The target, 8-oxo-dGTP diphosphatase from Bacteroidota, set a mixed chemical problem: an oily patch hemmed in by charged and polar groups. A binder had to bury greasy side chains in the first without stranding them against the second.

Target sequence: MIDVVAGIIWKDGRILLARRGKQKHLAGKWEFPGGKIELGESAEIALERELKEELSIQTRTEDFFDLNIHHYSSVSIKLQAYNSAYISGEICLSDHDKIEWVEIQDLLKYDFAEADIPLVYKLMQKFGYKDIN

The starting binder was a small helical protein of 70 residues.

Starting binder sequence: QNLTIEEQLGRAETLFWRKRYQGERPTAEELREGIAVIKNVIANGKDQMIIDHAKRLLPIFEAALRKALQ

Folding the sequences together gives this model.
Amino acid sequence: MIDVVAGIIWKDGRILLARRGKQKHLAGKWEFPGGKIELGESAEIALERELKEELSIQTRTEDFFDLNIHHYSSVSIKLQAYNSAYISGEICLSDHDKIEWVEIQDLLKYDFAEADIPLVYKLMQKFGYKDIN
Amino acid sequence: QNLTIEEQLGRAETLFWRKRYQGERPTAEELREGIAVIKNVIANGKDQMIIDHAKRLLPIFEAALRKALQ
């Protein structure tokens, strides 16, 4: 099981979503950005490192949000999601081809990678949005 | 298959959310199977984060099962 961290990154009441680029598995799918936790690295440090590497932004990791276990055909990931505050930096994309700052009520308009779907519903439930459709 | 109880939990949850995201619902049978896995993780899991996660999932699956039986 691979340890992965993802950021629910807040700025002005909106959440940052990133679309996977053409060179990536699941190209065109939206996700909460993050990456693998490296050996000896805390989830918090891994998230801040990954967001700087992928998006060129400085963030502060805050409270744990949720856990999701996603099983692919031959491997499982333990996805740890943390609330994260945007601090500074102009977003510069590397492995993603698009970003958007999204209000929670609009999350279901996006085509998410399957591993991220439980986080979307958990966010909507936490902020009082009911299952729509 | 040699899935751990934690991996079985992940499968059950993925099925639940994928169907909901696609405008579908898990069957009562799928929900009963998921609840059994959730309870097994709560009782026998080795990772406290995953145990706590299973505890949060249980009422969600139970509510969905009640809806499916209506």

On the target, L67 and I69 formed an oily stretch of strand, with D66, H71, S76 and K78 around it. A nearby helix offered I117, P118 and Y121 beside the charged E114 and K122. The binder's helix 1 reached both areas, while its helix 3 lay over the strand. Every structure and every verdict on binding below was computed from a modeled interface, not measured at the bench.

Each variant was compared with the baseline, the best design so far.

## Variant 1: I50->H

The edit was I50->H, on the binder's helix 3. I50 had packed against the target's L67 and I69, an oily residue on oily neighbors. Quick pass on I50->H: it was predicted to hurt binding badly, and the baseline stayed. The model gave no reliable placement for H50, so its contacts could not be read. A likely reason is polarity: histidine is a poorer match than isoleucine for an oily pocket.

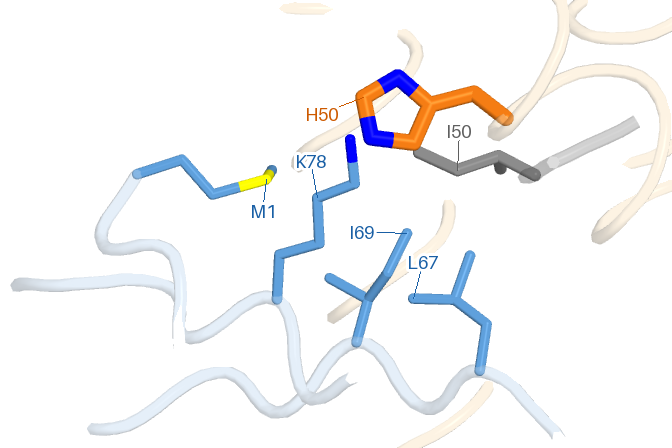
Close-up of I50->H, with the old side chain in gray, the new one in orange and the target's M1, L67, I69 and K78 in blue. Only one of the repeated predictions is pictured each time, with dashes for its possible hydrogen bonds; the description keeps to bonds found in a majority of the models.

## Variant 2: L9->Y

The edit was L9->Y, on helix 1, where L9 had only grazed the target's I69. Outcome of L9->Y: it was predicted to destabilize the complex, and the baseline stayed. Y9 did pack against I69, and the binder's E13 gained a side-chain H-bond to the backbone of I69. But E7 lost its H-bond and packing with S76, and T14 moved from E114 to H70. The bulkier ring may have disturbed its neighbors, costing more than its own contact returned.

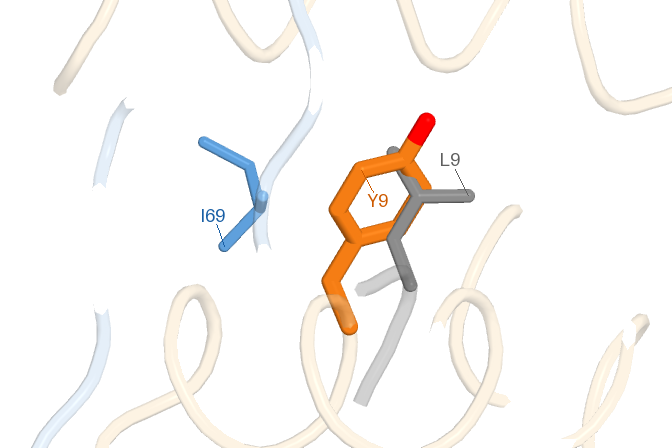
Close-up of L9->Y beside the target's I69.

## Variant 3: W17->E

The edit was W17->E, on helix 1. W17 had packed against the target's P118, Y121 and K122, a broad aromatic surface on a mostly nonpolar patch. With W17->E, the predicted hold of the binder on the target was about unchanged, and the baseline stayed. E17 kept only P118, and the binder's T14 lost its packing on E114. The contacts do not explain why so large a loss of surface cost so little.

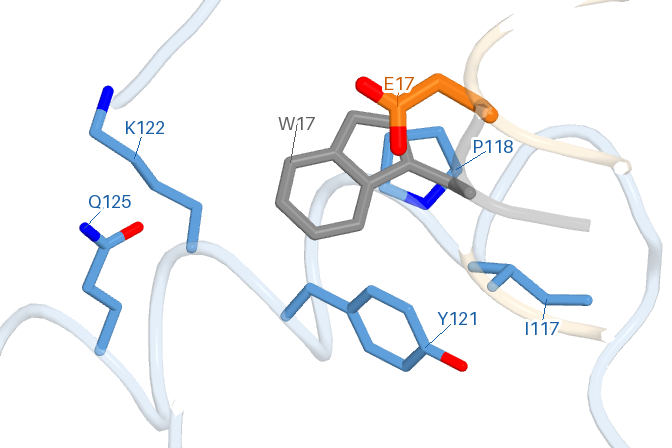
Close-up of W17->E with the target's I117, P118, Y121, K122 and Q125.

## Variant 4: I50->Y

The edit was I50->Y, at the helix 3 position that had packed against the target's L67 and I69. Tyrosine is larger than isoleucine and carries a hydroxyl. As a result of I50->Y, predicted affinity decreased, and the baseline stayed. Y50 packed against M1, I69 and K78 but no longer against L67. Elsewhere, E7 lost S76, T14 swapped E114 for H70, L9 packed on I69, and E13 gained an H-bond to I69's backbone. Tyrosine's size probably suited this spot less well than compact isoleucine.

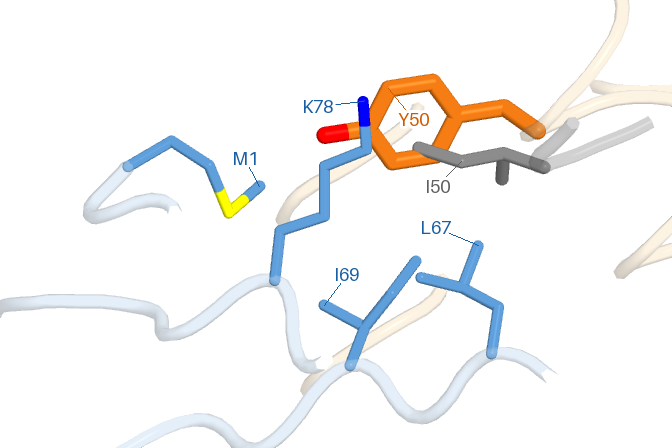
Close-up of I50->Y with the target's M1, L67, I69 and K78.

## Variant 5: T14->P

The edit was T14->P, within helix 1, where T14 had packed against the target's E114. Quick pass on T14->P: it was predicted to hurt binding, and the baseline stayed. P14 packed against H70 instead, the backbone of G10 bonded to that of H71, and I50 reached M1. In exchange, E7 lost its H-bond to S76 and H53 lost its H-bond to D66. Proline fits poorly inside a helix, which may be why the gains did not pay.

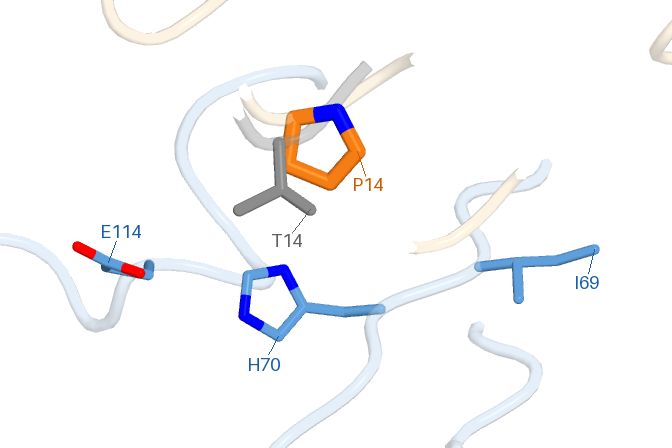
Close-up of T14->P with the target's I69, H70 and E114.

## Variant 6: L3->E, E7->S, D47->S, M49->L

Four edits came together: L3->E, E7->S, D47->S and M49->L. L3 had packed against the target's H71. E7 had bonded to and packed on S76, D47 had formed a salt bridge with K78, and M49 had covered F64, L67, K78 and Q80. The outcome of the set was a predicted large destabilization of the complex, and the baseline stayed. No new contacts could be read with confidence. Losing D47's negative charge opposite K78 may have contributed, but nothing here separates the four edits.

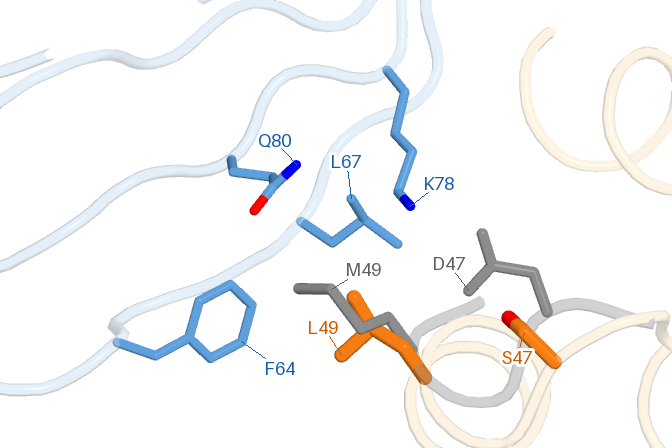
Close-up of M49->L and D47->S, with the variant laid onto the earlier design's pose, beside the target's F64, L67, K78 and Q80.

## Variant 7: L9->R

The edit was L9->R, on helix 1, at the leucine that had lightly touched the target's I69. With L9->R, the hold of the binder on the target was predicted to loosen greatly, and the baseline stayed. The model did not place R9 reliably. Arginine brought both length and a positive charge next to an oily residue, a likely mismatch.

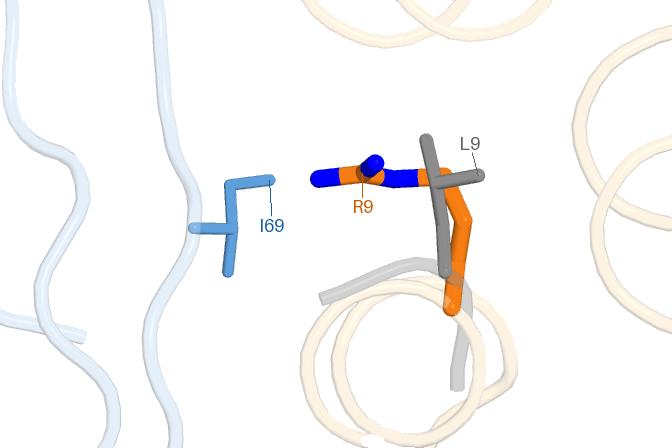
Close-up of L9->R beside the target's I69.

## Variant 8: E6->L, T14->Y, Y21->K, D47->F

Four edits came together: E6->L, T14->Y, Y21->K and D47->F. E6 had brushed the target's M1 and I69, T14 had packed on E114, and D47 had paired with K78. Y21 had packed on L108, I117 and Y121, with its side chain bonded to the backbone of Y110 and its own backbone bonded to Y121. As a result of the set, predicted affinity fell steeply, and the baseline stayed. The new contacts could not be read. Swapping aromatic Y21 for charged lysine beside oily residues is one plausible cost, though the edits were not tested apart.

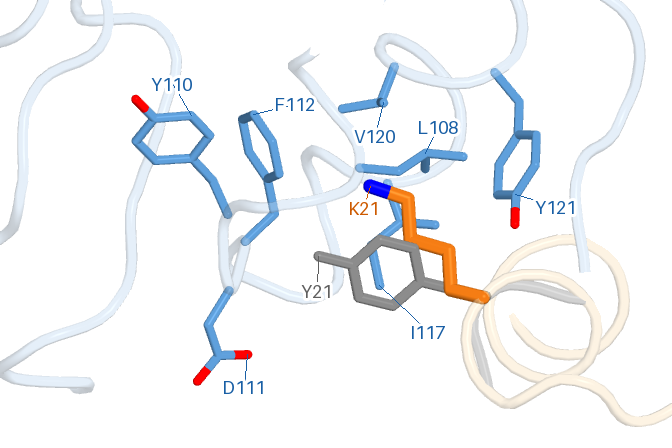
Close-up of Y21->K, with the variant laid onto the earlier design's pose, beside the target's L108, Y110, D111, F112, I117, V120 and Y121.

## Variant 9: R56->D

The edit was R56->D, on helix 3. R56 had formed a salt bridge with the target's D66, so the edit reversed the charge facing an acid. Quick pass on R56->D: it was predicted to be roughly binding-neutral, and the baseline stayed. D56 held no lasting contact with the target, while W17 added packing on Q125. Charge alone would suggest a penalty, and the contacts do not account for its absence.

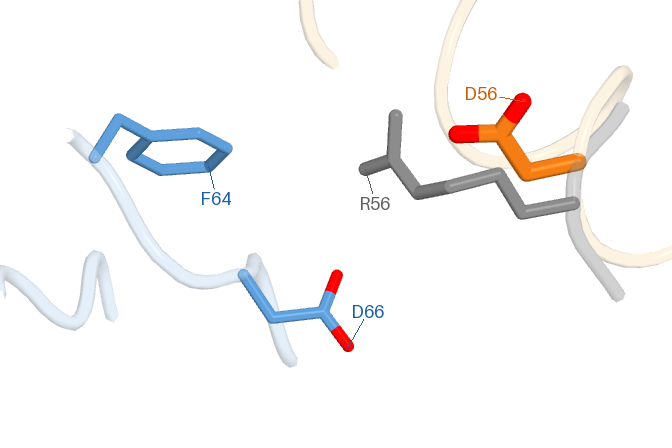
Close-up of R56->D with the target's F64 and D66.

## Variant 10: L57->Y

The edit was L57->Y, on helix 3, where L57 had made no lasting contact with the target. Outcome of L57->Y: it was predicted to stabilize the complex, and this variant became the baseline. Y57 itself only grazed P118. Elsewhere, L9 packed on I69, E13's side chain bonded to I69's backbone, and T14 left E114 for H70, while E7 lost S76. The same shifts had accompanied the weaker I50->Y, so they do not explain the gain by themselves.

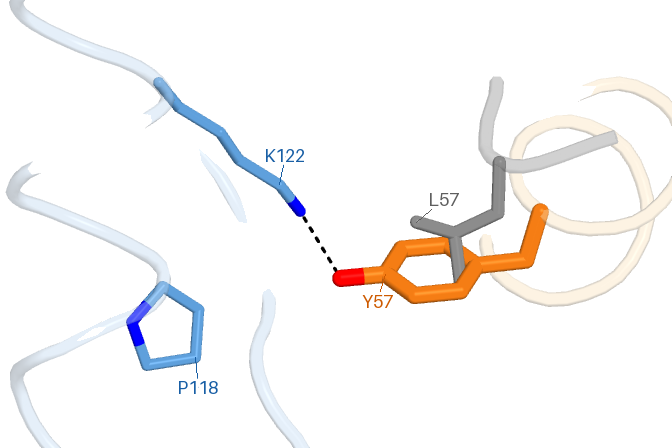
Close-up of L57->Y with the target's P118 and K122.

## Variant 11: T14->S, Y21->L, M49->A, I50->L

Four edits came together on the new baseline: T14->S, Y21->L, M49->A and I50->L. T14 had packed on and bonded to the target's H70, and its side chain also bonded to the backbone of H71. Y21 had packed on I117 and Y121 and bonded to the backbones of Y110 and F112. M49 had packed on L67, K78 and Q80, and I50 on I69 and K78. With these edits, the predicted hold on the target loosened greatly, and the baseline stayed. No new contacts could be trusted. Shrinking M49 to alanine probably gave up packing surface, but the blame cannot be divided.

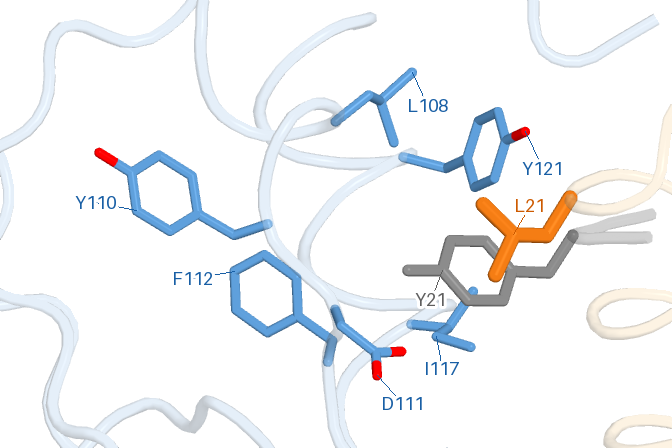
Close-up of Y21->L with the target's L108, Y110, D111, F112, I117 and Y121.

## Variant 12: E13->L

The edit was E13->L, on helix 1. E13's side chain had bonded to the backbone of the target's I69, so the edit traded a polar contact for an oily side chain. As a result of E13->L, predicted affinity increased, and this variant became the baseline. L13 only skimmed I69, but E7 regained packing on S76 and M49 reached F64. Y21 lost its H-bonds to the backbones of Y110 and F112, and H53 lost its packing on I69. Leucine's nonpolar character probably suited I69's surroundings better than a charge did.

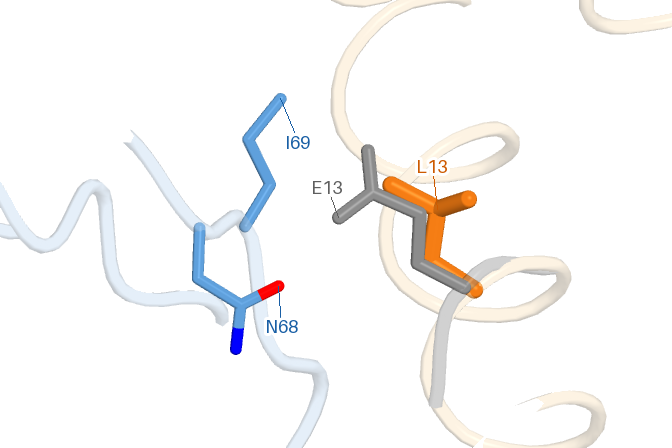
Close-up of E13->L with the target's N68 and I69.

## Variant 13: K67->R

The edit was K67->R, near the end of helix 3, where K67 had no steady contact with the target. Quick pass on K67->R: it was predicted to be about binding-neutral, and the baseline stayed. R67 did not settle on the target either, although R20 lost packing on Y121 and M49 lost packing on L67. The edit kept the positive charge and lay away from the interface, which fits a small effect.

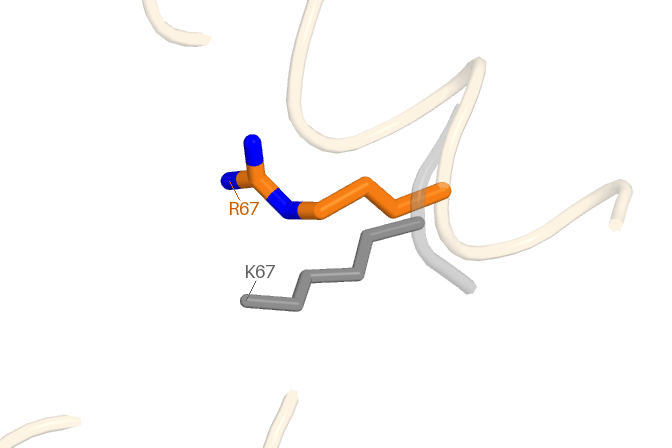
Close-up of K67->R, with no target residue close enough to be drawn.

## Variant 14: E7->A

The edit was E7->A, on helix 1, where E7 had packed against the target's S76. Outcome of E7->A: it was predicted to destabilize the complex, and the baseline stayed. A7 made only faint contact with M1, H71 and S76. H53 gained packing on I69, but R20 lost a salt bridge with D131. Alanine is smaller and uncharged, so it probably filled the space beside S76 less well.

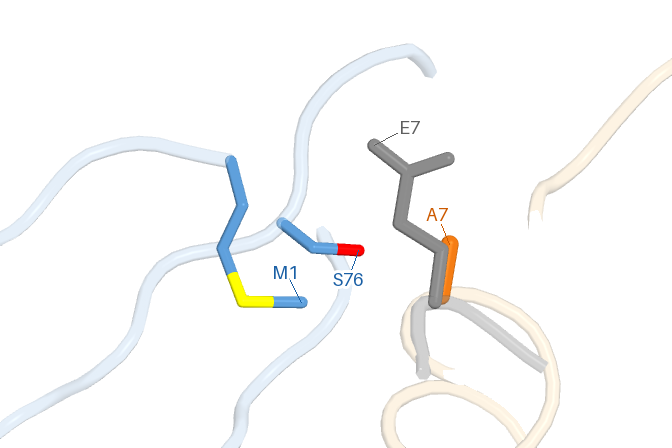
Close-up of E7->A with the target's M1 and S76.

## Variant 15: G10->A

The edit was G10->A, on helix 1. G10 had lain close to the target's I69, H70 and H71 with no side chain to offer them. With G10->A, the hold of the binder on the target was predicted to tighten, and this variant became the baseline. A10 packed on I69 and H70, L13 and H53 also packed on I69, and R20 lost Y121. The added methyl group was probably small enough to fit while giving I69 some nonpolar surface.

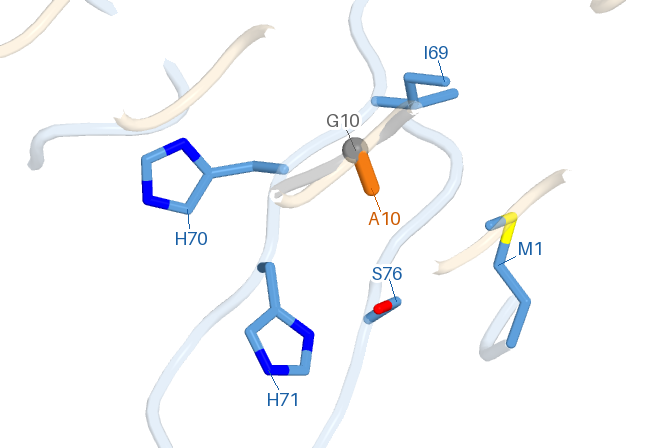
Close-up of G10->A with the target's M1, I69, H70, H71 and S76.

## Variant 16: K67->R

The edit was K67->R again, now on the newer baseline. K67 still had no steady contact with the target. As a result of K67->R, predicted affinity roughly held, and the baseline stayed. R67 also found no steady partner, and no other contacts changed. One positive charge had replaced another away from the interface.

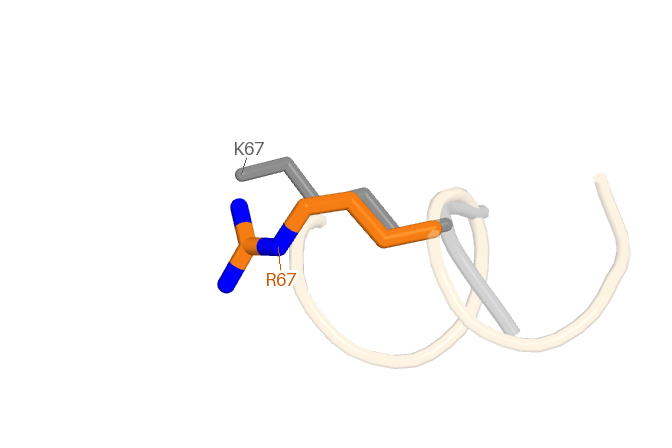
Close-up of K67->R on the newer baseline, with no target residue close enough to be drawn.

## Variant 17: T4->S, E6->D, Y21->L, H53->L

Four edits came together: T4->S, E6->D, Y21->L and H53->L. T4 had no steady contact, and E6 only brushed the target's M1 and I69. Y21 had bonded to E114 and packed on E114 and I117, while H53 had packed on L67 and I69. Quick pass on the set: it was predicted to help binding, and this variant became the baseline. L21 packed on I117 and Y121, and L53 kept L67 and I69. S4 and D6 behaved much like their predecessors, while W17 reached I117 and R18 packed on E114. The two leucines offered nonpolar surface to oily neighbors, a likely benefit, but no single edit can claim the gain.

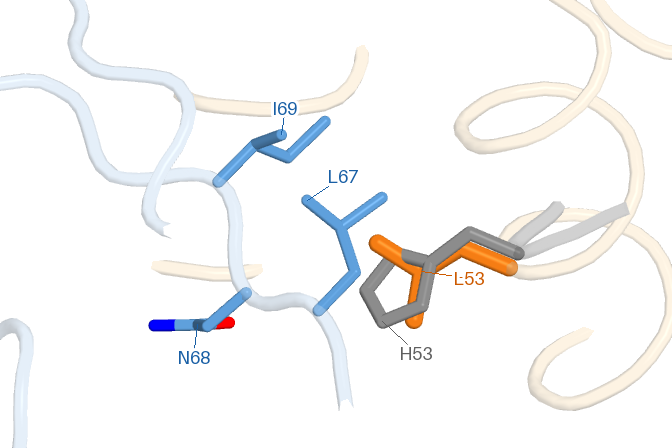
Close-up of H53->L with the target's L67, N68 and I69.

## Variant 18: E7->L

The edit was E7->L, at the helix 1 position that had packed against the target's S76. Leucine was closer to glutamate in bulk than alanine had been, but it carried no charge. Outcome of E7->L: it was predicted to destabilize the complex severely, and the baseline stayed. L7 had no dependable placement. An oily side chain was probably a poor match for polar S76.

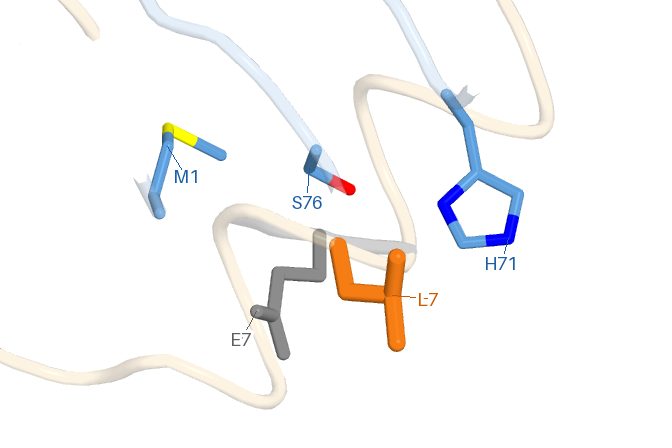
Close-up of E7->L, with the variant laid onto the earlier design's pose, beside the target's M1, H71 and S76.

## Variant 19: A10->L

The edit was A10->L, on helix 1, where A10 had packed on the target's I69 and H70. It kept the side chain nonpolar but made it much larger. With A10->L, the predicted hold on the target loosened greatly, and the baseline stayed. L10 could not be placed with confidence. Since alanine had fitted here, size is the likelier problem than oiliness.

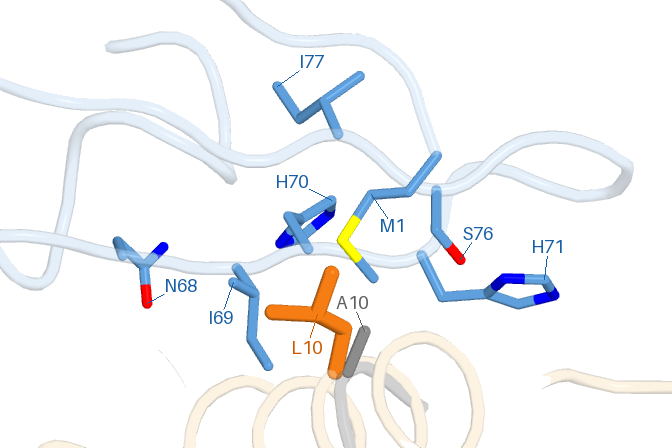
Close-up of A10->L, with the variant laid onto the earlier design's pose, beside the target's M1, N68, I69, H70, H71, S76 and I77.

## What this target wanted from a binder

The overall best was the variant carrying T4->S, E6->D, Y21->L and H53->L on top of L57->Y, E13->L and G10->A. It was predicted to bind far better than the starting design.

Final binder sequence: QNLSIDEQLARALTLFWRKRLQGERPTAEELREGIAVIKNVIANGKDQMIIDLAKRYLPIFEAALRKALQ

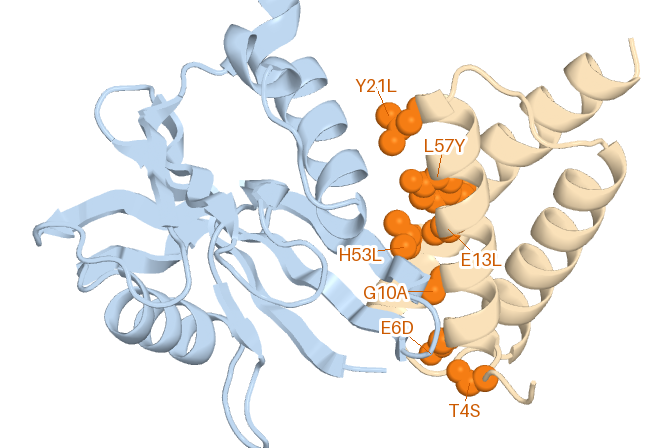
The whole final complex, with the target in pale blue, the binder in pale orange and the side chains that differ from the start as orange spheres.

The predictions favored nonpolar side chains of the right size around the target's I69. Binder positions 9, 13, 50 and 53 all carried leucine or isoleucine there. Tyrosine and arginine did worse at 9, and histidine and tyrosine did worse at 50. Leucine beat glutamate at 13, whereas its value at 53 was seen only within a group. Position 10 called for something small: alanine improved on glycine, but leucine was far too much.

Beside S76, the predictions favored keeping E7, since both alanine and leucine lost ground. T14 bonded to H70 and to the backbone of H71 in the final model, and proline was a poor replacement.

Other lessons stay tentative. D47 paired with K78, and M49 covered F64, L67, K78 and Q80, but both were changed only within losing groups. L21 packed on I117 and Y121, yet that edit appeared in one losing group and one winning one. W17 and R56 made sensible-looking contacts, though replacing either with an acid on the starting design changed little. Y57 helped for reasons the contacts leave unclear. The predictions therefore favor filling the oily patch snugly, keeping polar groups beside polar partners, and avoiding bulk or charge against I69.